User: What surface does this 63-residue minibinder cover on its target, a DUF4242 domain-containing protein from Roseobacteraceae?

Target: MFDKDFLSMVQTSALLRQFFFSSAKKIWFGILKSECHNLCTRQNGGTDMLKRFVIERDIPGIGDFSLTELCAASRASNKALADVGPSIQWQHSYIAGDKTFCIYLAESEAEIQQHSELSGIPVGKITEVHQIIDPLTANN

Starting binder: DKEKREEIERRIFRLEIRFHEILSEYEENPKMSEREREFLEMMLKNLSKFLRRLYKELREMLR

Computed backbone of the complex, before any changes:
């Protein structure tokens, strides 16, 4: 599937990083987590500027997937969201035919592209949502 | 410069973690359907492309 040299490089690099983290882990784990939490908390002030987007993805056969088959992709998406931070939020997705239509809140398309990179899930068309209407809109 | 190199290193670190996690799911699920396998393979392929690009960039900056 993948080139032996690539897999060896990724495994070696990951093991070195895990070794360094493990060696210092117990002493600094609480301190590092606390500092990261404080930075994330200050950045939450920017989330008042979130826009809504529809993200279309072409994934042949996705409409026939069971929820169980979608679990790994959903976990990868959630982990990528955590890496990007509070400036991007996944609300829900429609799985229809050979496409997904995913509803996200984000400060810009840049966060959506970063999420795609980190998850390995490609993005197709990104469209900003300006209005949402429903049957109650008729009463305005 | 040093800030650019550190940014590339942070991106590599994050991508390596994601790649390992997805690879673990790909390898550890004995009942994975063929289409689920193909989807995870697509994800791994995309991650590997970004990693190869970043490894190349880092190597060039060290020269």
């Amino acid at each position: 599937m993948f080139d032996k040299d690539f897999l060896s490089m990724v495994q070696t690099s990951a093991l070195l990083r895990q070794f360094f983290f493990s060696s210092a882990k117990k002493i600094w784990f609480g301190i590092l987590k606390s500092e990261c939490h404080n930075l994330c908390t200050r950045q939450n002030g920017g989330t008042d500027m979130l826009k809504r987007f529809v993200i279309e993805r072409d994934i042949p056969g996705i409409g026939d997937f069971s929820l169980t088959e979608l679990c790994a992709a959903s976990r990868a998406s959630n982990k990528a969201l955590a890496d990007v931070g509070p400036s991007i939020q996944w609300q829900h997705s429609y799985i229809a035919g050979d496409k997904t239509f995913c509803i996200y809140l984000a400060e810009s398309e840049a966060e959506i592209q970063q999420h795609s990179e980190l998850s390995g899930i490609p993005v197709g068309k990104i469209t900003e949502v300006h209005q949402i209407i429903d049957p109650l809109t008729a009463n305005n | 410069d040093k800030e650019k190199r550190e940014e590339i290193e942070r991106r590599i670190f994050r991508l390596e973690i994601r790649f390992h996690e997805i690879l673990s799911e790909y390898e550890e699920n004995p009942k994975m359907s063929e289409r689920e396998r193909e989807f995870l393979e697509m994800m791994l392929k995309n991650l590997s492309k970004f990693l190869r690009r970043l490894y190349k960039e880092l190597r060039e900056m060290l020269r």

Advisor: Its two helices cover the target's largely hydrophobic N-terminal stretch, including Phe2, Phe6 and Val10, a helical face bearing Glu69, Ala73 and Lys79, and a helix end and loop from Glu117 to Pro122. All structures here, and all verdicts on binding, are computed rather than measured.

User: With the starting binder as the running best, how would you characterise the impact of Glu25→Leu on the bound state?

Advisor: The bound state is predicted to be destabilised. Glu25, in the binder's first helix, rests against target Ala72 and forms a salt bridge with target Arg75. Leucine cannot pair with that charge, which may matter, but this design has no reliable pose to inspect.

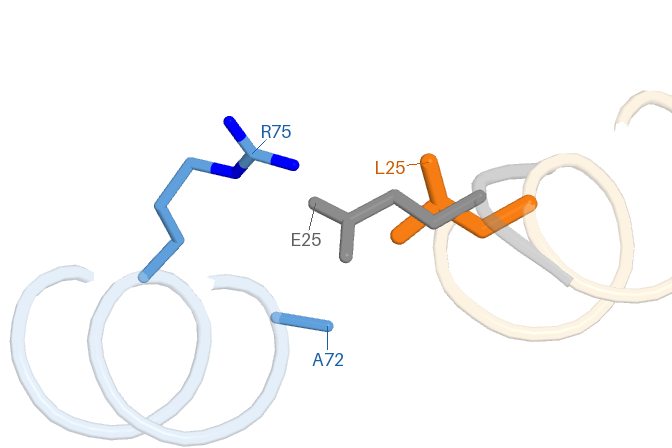
Glu25→Leu near target Ala72 and Arg75, with the old side chain gray, the new one orange and target residues blue. In every panel, a dashed line is a polar contact in that particular model; the text goes by what most predictions agree on, which may be fewer bonds.

User: Predict the direction in which Glu25→Lys shifts affinity.

Advisor: Downward; predicted affinity drops. Lysine puts a positive charge where glutamate pairs with target Arg75. Repulsion is plausible, though the binder's placement is too uncertain to show it.

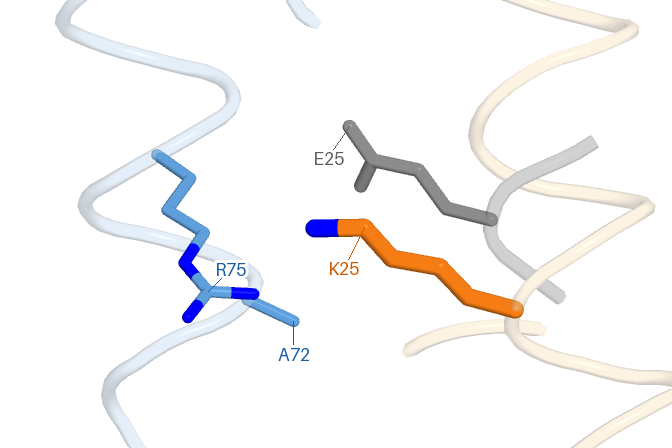
Glu25→Lys near target Ala72 and Arg75.

User: Tell me whether Glu25→Arg affects how the binder binds.

Advisor: It seems to: modelled binding weakens greatly, again without a dependable pose. All three replacements remove the acid facing target Arg75, a possible shared cause. The starting binder remains the running best.

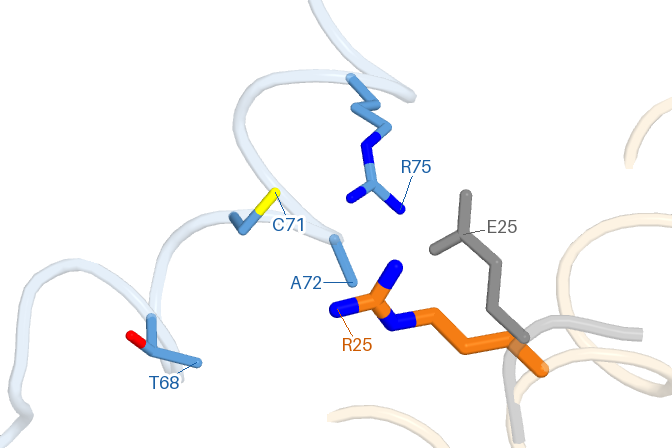
Glu25→Arg with target Thr68, Cys71, Ala72 and Arg75.

User: Is Met43→Gln an upgrade over the running best?

Advisor: Yes, it's a predicted upgrade, and it is carried forward. In the second helix, methionine lies against target Ala73, Gly120 and Ile121. Glutamine keeps the Gly120 contact and hydrogen-bonds to the backbone of target Ser119, suggesting that an amide suits this helix end.

Elsewhere, binder Arg14 gains contact with target Leu118, and binder Phe39 with target Ile121. Binder Glu25 loses its bridge to target Arg75, so that pairing appears dispensable in this design.

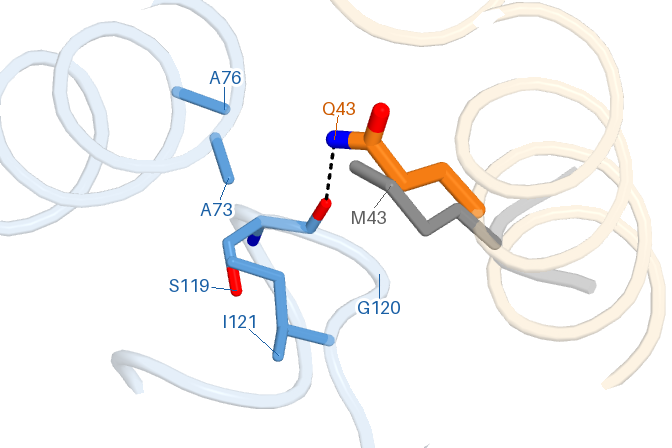
Met43→Gln with target Ala73, Ser119, Gly120 and Ile121.

User: Does Tyr26→Phe with Arg52→Tyr reduce the binder's affinity?

Advisor: Yes, computed affinity decreases. In the first helix, position 26 trades target Met1 for Phe6. In the second, Arg52 pairs with target Asp3 and leans on target Phe6, whereas tyrosine finds no lasting partner. The binder shifts, and its Glu16 loses its bonds to target Ser13 and Arg17. Losing the arginine's charge may contribute, but neither change is tested alone.

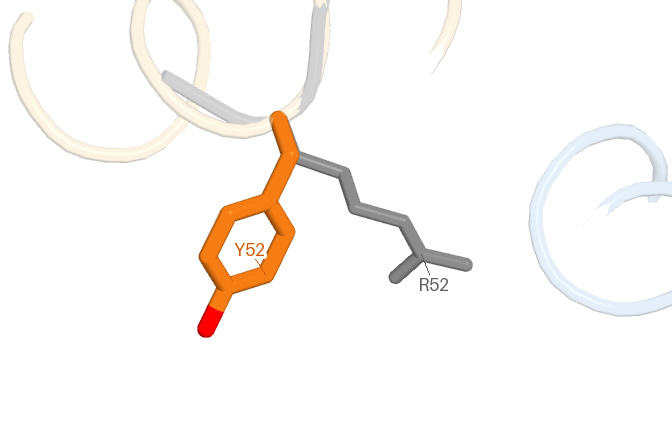
Arg52→Tyr, with the old binder laid onto the new pose and no target residue close enough to draw.

User: What is the impact of Glu21→Lys on the bound state?

Advisor: It is destabilised in the prediction. Glu21, in the first helix, forms a salt bridge with target Lys79, while lysine makes no consistent contact. Replacing an attractive pair with like charges probably outweighs a new contact between binder Lys45 and target Phe2.

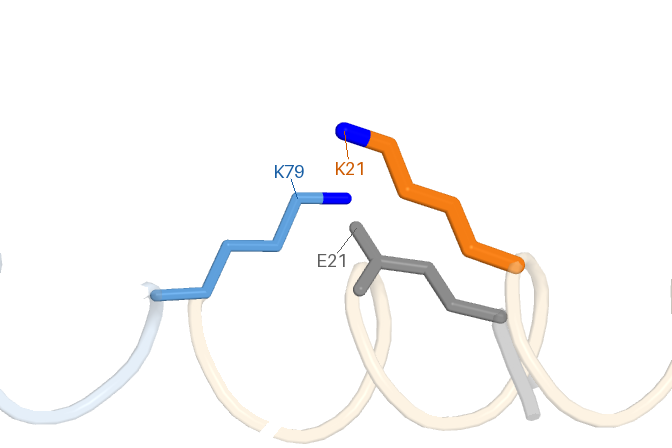
Glu21→Lys beside target Lys79.

User: Which way do Leu44→Met and Phe50→Thr together shift affinity?

Advisor: Upward; affinity is expected to rise, and both changes join the running best. These second-helix positions keep their partners, target Phe2 for 44 and target Glu117 for 50. Binder Glu36 gains contact with target Ala72, while binder Arg18 loses its bridge to target Asp83.

Flexible methionine may fit the aromatic ring better, or small, polar threonine may suit an acidic neighbour. The contacts don't settle it, and neither change can take sole credit.

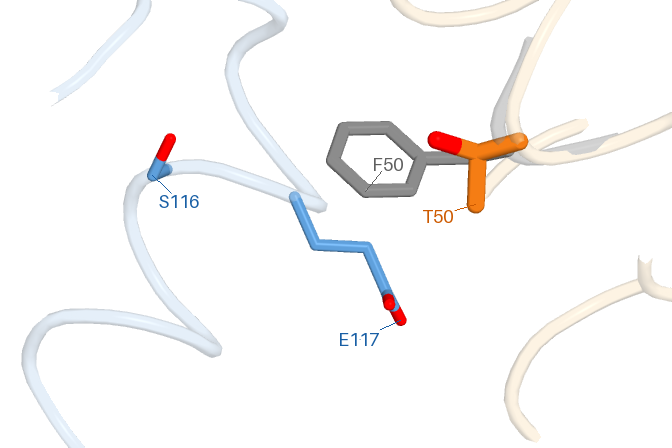
Phe50→Thr beside target Ser116 and Glu117.

User: Does Leu15→Gln affect binding?

Advisor: It appears to: predicted binding weakens. Leu15, in the first helix, sits against target Glu117 and Leu118. Glutamine hydrogen-bonds to the Glu117 backbone but gives up Leu118. Salt bridges also form from binder Arg18 and Arg53 to target Asp83 and Glu117, respectively, so the hydrophobic contact may be worth more than these polar gains.

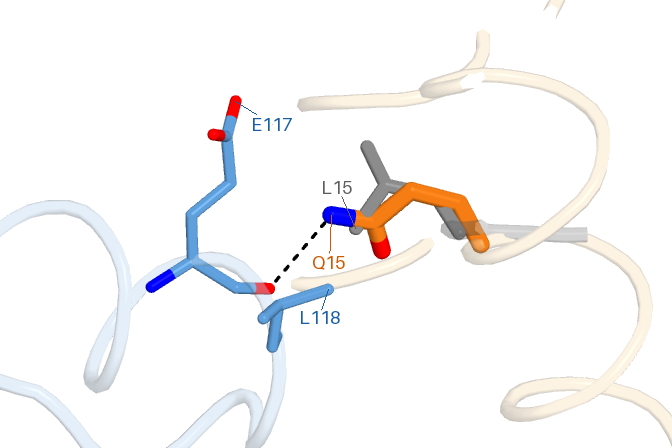
Leu15→Gln with target Glu117 and Leu118.

User: Is Arg18→Asn an upgrade for binding?

Advisor: Yes, it's an upgrade as modelled, and this design becomes the running best. Arg18, in the first helix, holds its positive charge close to target Lys79. Asparagine instead hydrogen-bonds to that lysine and to the backbone of target Leu118, plausibly turning repulsion into a polar fit. Binder His20 also gains contact with target Ala14.

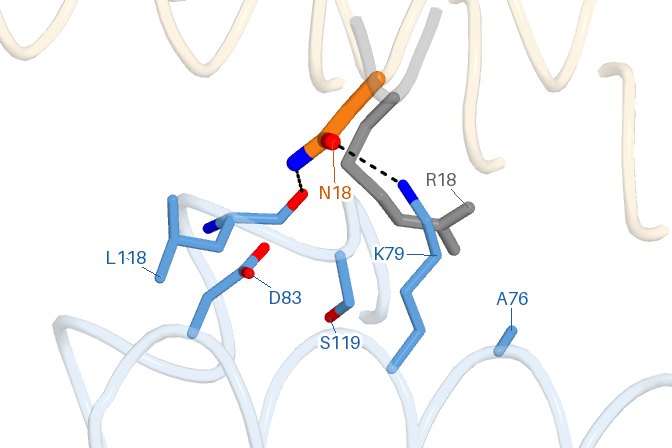
Arg18→Asn with target Lys79, Asp83, Leu118 and Ser119.

User: Does Phe39→Leu with Leu47→Tyr lower affinity?

Advisor: Yes, affinity is predicted to decrease. Both lie in the second helix. Phe39 nestles among target Ile59, Phe65, Ala73 and Ile121, whereas leucine reaches only target Ile62 and Phe65. Tyrosine at 47 keeps leucine's contact with target Gly120 and adds hydrogen bonds to the backbone of target Leu118 and Ser119. Those bonds may fail to repay a less well filled pocket, though the two effects cannot be separated.

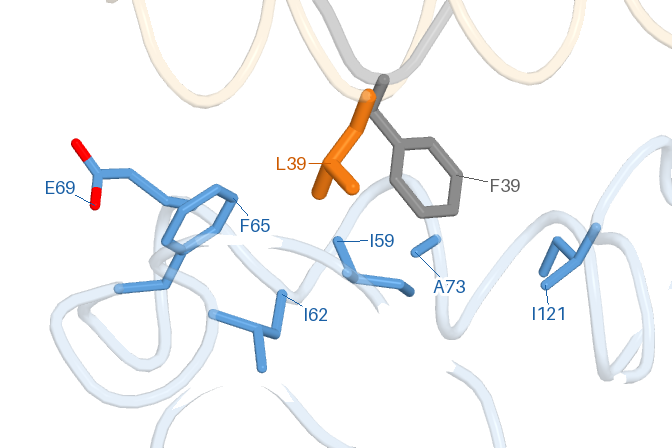
Phe39→Leu among target Ile59, Ile62, Phe65, Ala73 and Ile121.

User: How would you characterise the effect of Asn18→His on the bound state?

Advisor: The modelled bound state is destabilised. Histidine touches target Lys79 and Leu118, but exchanges asparagine's hydrogen bonds to them for one to target Asp83. Binder Glu21 also loses its bridge to Lys79. Despite gains elsewhere, the larger ring seems to disturb this polar network.

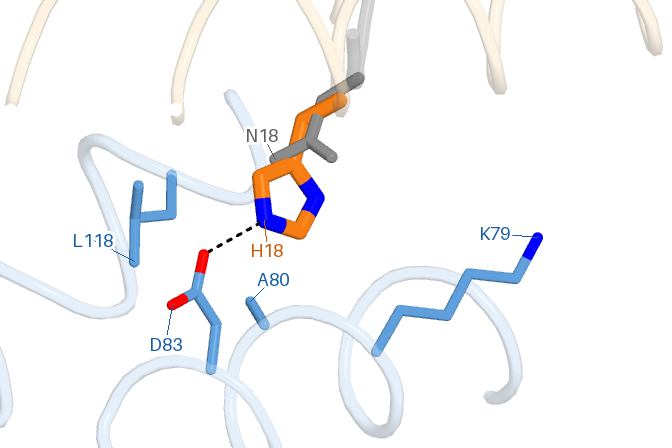
Asn18→His with target Lys79, Ala80, Asp83 and Leu118.

User: Predict how affinity moves when Asn18→His is combined with Tyr55→Arg.

Advisor: Downward; predicted affinity drops steeply. Histidine makes the same exchange of hydrogen bonds. Late in the second helix, Tyr55 rests on target Met9, while arginine holds on to nothing. The binder changes position, and its His20 leaves target Ala14. Since histidine alone costs less, losing the tyrosine probably adds to the damage.

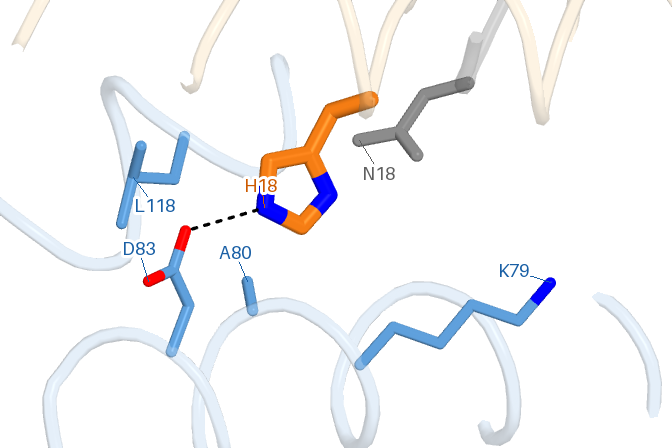
Asn18→His in the paired design, with target Lys79, Ala80, Asp83 and Leu118.

User: Tell me whether Phe39→Gln affects binding.

Advisor: It seems to: computed binding weakens sharply. The change removes the ring lying among target Ile59, Phe65, Ala73 and Ile121, and no trustworthy pose emerges. A polar amide is probably a poor match for that hydrophobic pocket. Together with the leucine design, this suggests that both bulk and nonpolar character matter.

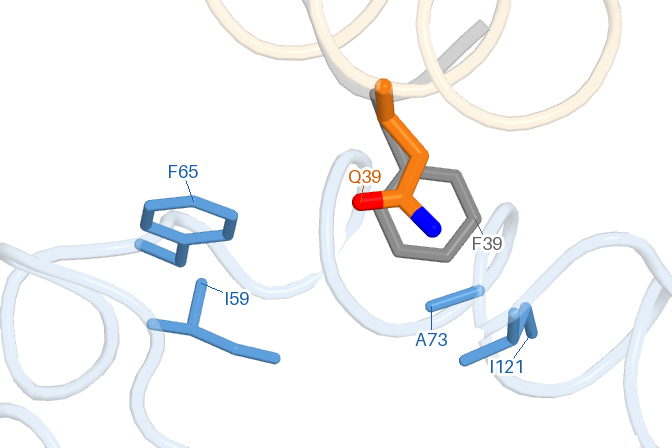
Phe39→Gln with target Ile59, Phe65, Ala73 and Ile121.

User: Is Lys45→Arg an upgrade over the running best?

Advisor: No, it's predicted to be a sideways move, so lysine stays. Either side chain reaches from the second helix to target Phe2, as seems reasonable for two long, positively charged residues.

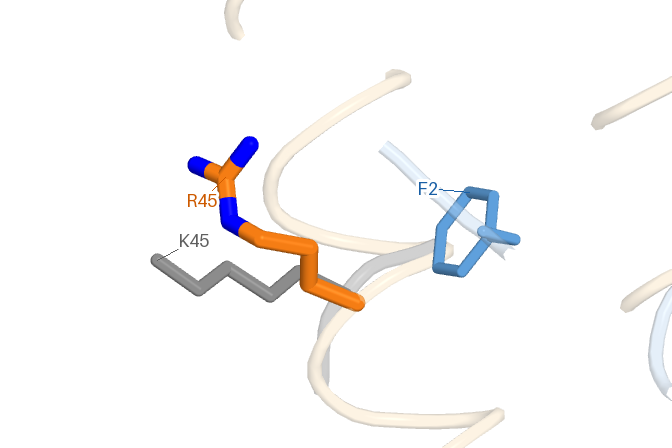
Lys45→Arg beside target Phe2.

User: Does Arg35→Lys reduce affinity?

Advisor: No, modelled affinity seems steady, and arginine is retained. Early in the second helix, both residues hydrogen-bond to the backbone of target Asp64 and lie along target Asp64, Phe65 and Glu69. Lysine lacks the salt bridge to Glu69, which suggests that the shared contacts suffice.

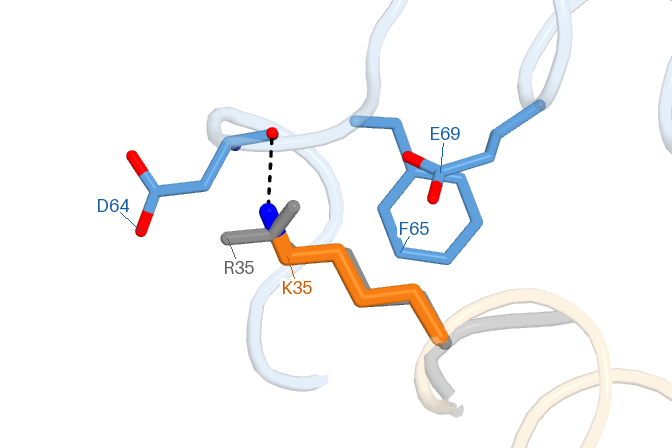
Arg35→Lys with target Asp64, Phe65 and Glu69.

User: What does Glu41→Arg do to the bound state?

Advisor: Its predicted stability is essentially unaltered, and the running best stands. Both residues touch target Met1 from the second helix, so the sign of the charge seems unimportant here. Binder His20 loses target Ala14, and binder Arg35 its hydrogen bond to target Asp64, without evident cost.

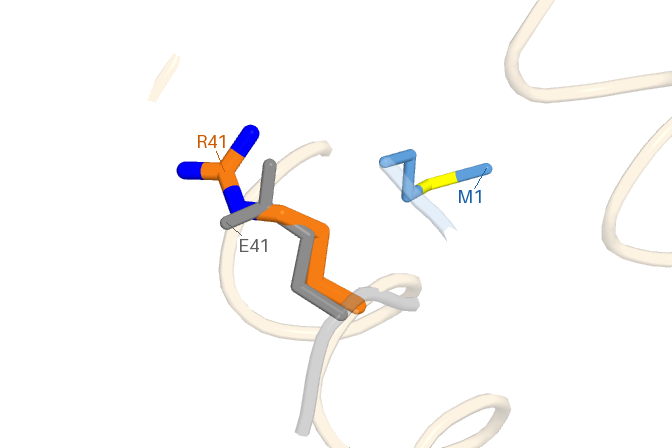
Glu41→Arg beside target Met1.

User: In which direction do Arg35→Ile and Met44→Val shift affinity?

Advisor: Downward; affinity is expected to fall a long way. Binder Arg35 reaches target Asp64, Phe65 and Glu69, and binder Met44 reaches target Phe2. The shorter, beta-branched replacements may fall short and are less favourable in helices. With the pose unresolved and two changes at once, the cause stays uncertain.

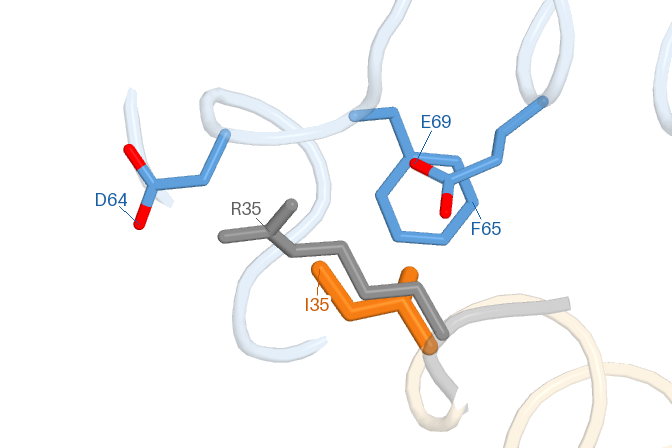
Arg35→Ile with target Asp64, Phe65 and Glu69.

User: Tell me whether Glu36→Gln with Arg52→Tyr affects binding.

Advisor: It appears to: predicted binding is much weaker. In the second helix, Glu36 only grazes target Ala72, while glutamine meets target Glu69. Position 52 leaves target Asp3 and Phe6 for Thr12 and Leu16 as the binder moves. Both designs containing Arg52→Tyr shift and fare worse, hinting that arginine helps set the pose, although neither isolates it.

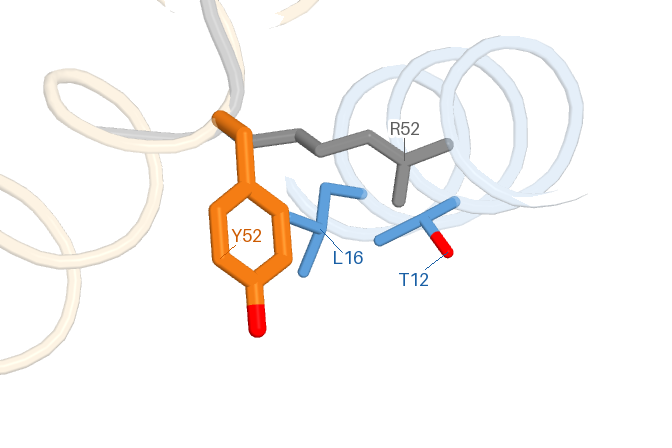
Arg52→Tyr near target Thr12 and Leu16, with the old binder laid onto the new pose.

User: Is Glu36→Gln with Glu41→Ile an upgrade?

Advisor: No, it's a large predicted downgrade. Glutamine again meets target Glu69, and isoleucine loses position 41's contact with target Met1. The binder settles differently, with its Phe13 against target Trp28 and Ile31 and its Arg14 parted from target Leu118. Glu36→Gln is common to two poor designs, but is never tested alone, and glutamate's faint contact doesn't explain such a loss.

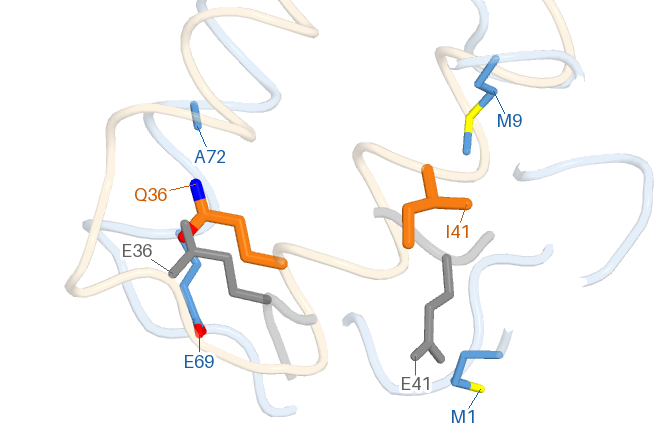
Glu36→Gln and Glu41→Ile with target Met1, Met9, Glu69 and Ala72.

User: Which design is best overall?

Advisor: The one carrying Arg18→Asn, Met43→Gln, Leu44→Met and Phe50→Thr. It is predicted to bind far better than the start, with a confidently modelled interface.

Final binder: DKEKREEIERRIFRLEINFHEILSEYEENPKMSEREREFLEMQMKNLSKTLRRLYKELREMLR

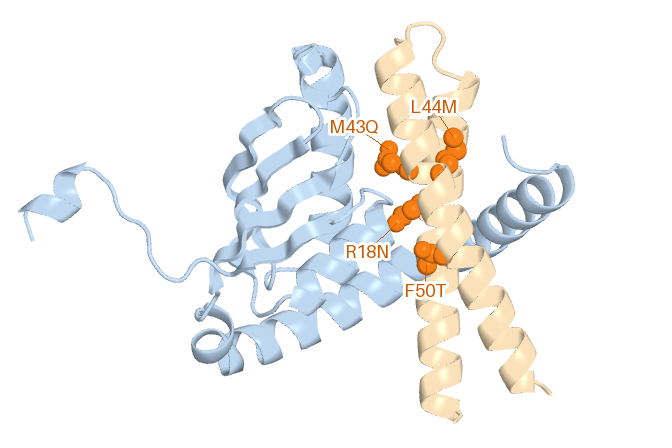
The whole final complex, with the target pale blue, the binder pale orange and side chains that differ from the start as orange spheres.

User: What does this target want from a binder?

Advisor: The predictions favour hydrophobic anchors alongside well-placed neutral amides. Binder position 39 prefers a large aromatic group among target Ile59, Phe65, Ala73 and Ile121, and position 15 a leucine against target Leu118. Binder Asn18 and Gln43 bond to the target backbone at Leu118 and Ser119, while binder Asn18 and Glu21 engage target Lys79.

Binder Phe19, Met44, Leu51 and Tyr55 cover the target's hydrophobic N-terminal stretch, with binder Arg52 pairing with target Asp3, though positions 19 and 51 are untested. Binder Met44 and Thr50 are supported only as a pair. Either lysine or arginine serves at binder positions 35 and 45, and either glutamate or arginine at 41.

The predictions argue against positive charge beside target Lys79, glutamine at binder positions 15 or 39, and, at least in the starting binder, replacing Glu25. They also disfavour the combinations that move the binder off its pose. An extra hydrogen bond seems a poor bargain when it costs established hydrophobic packing.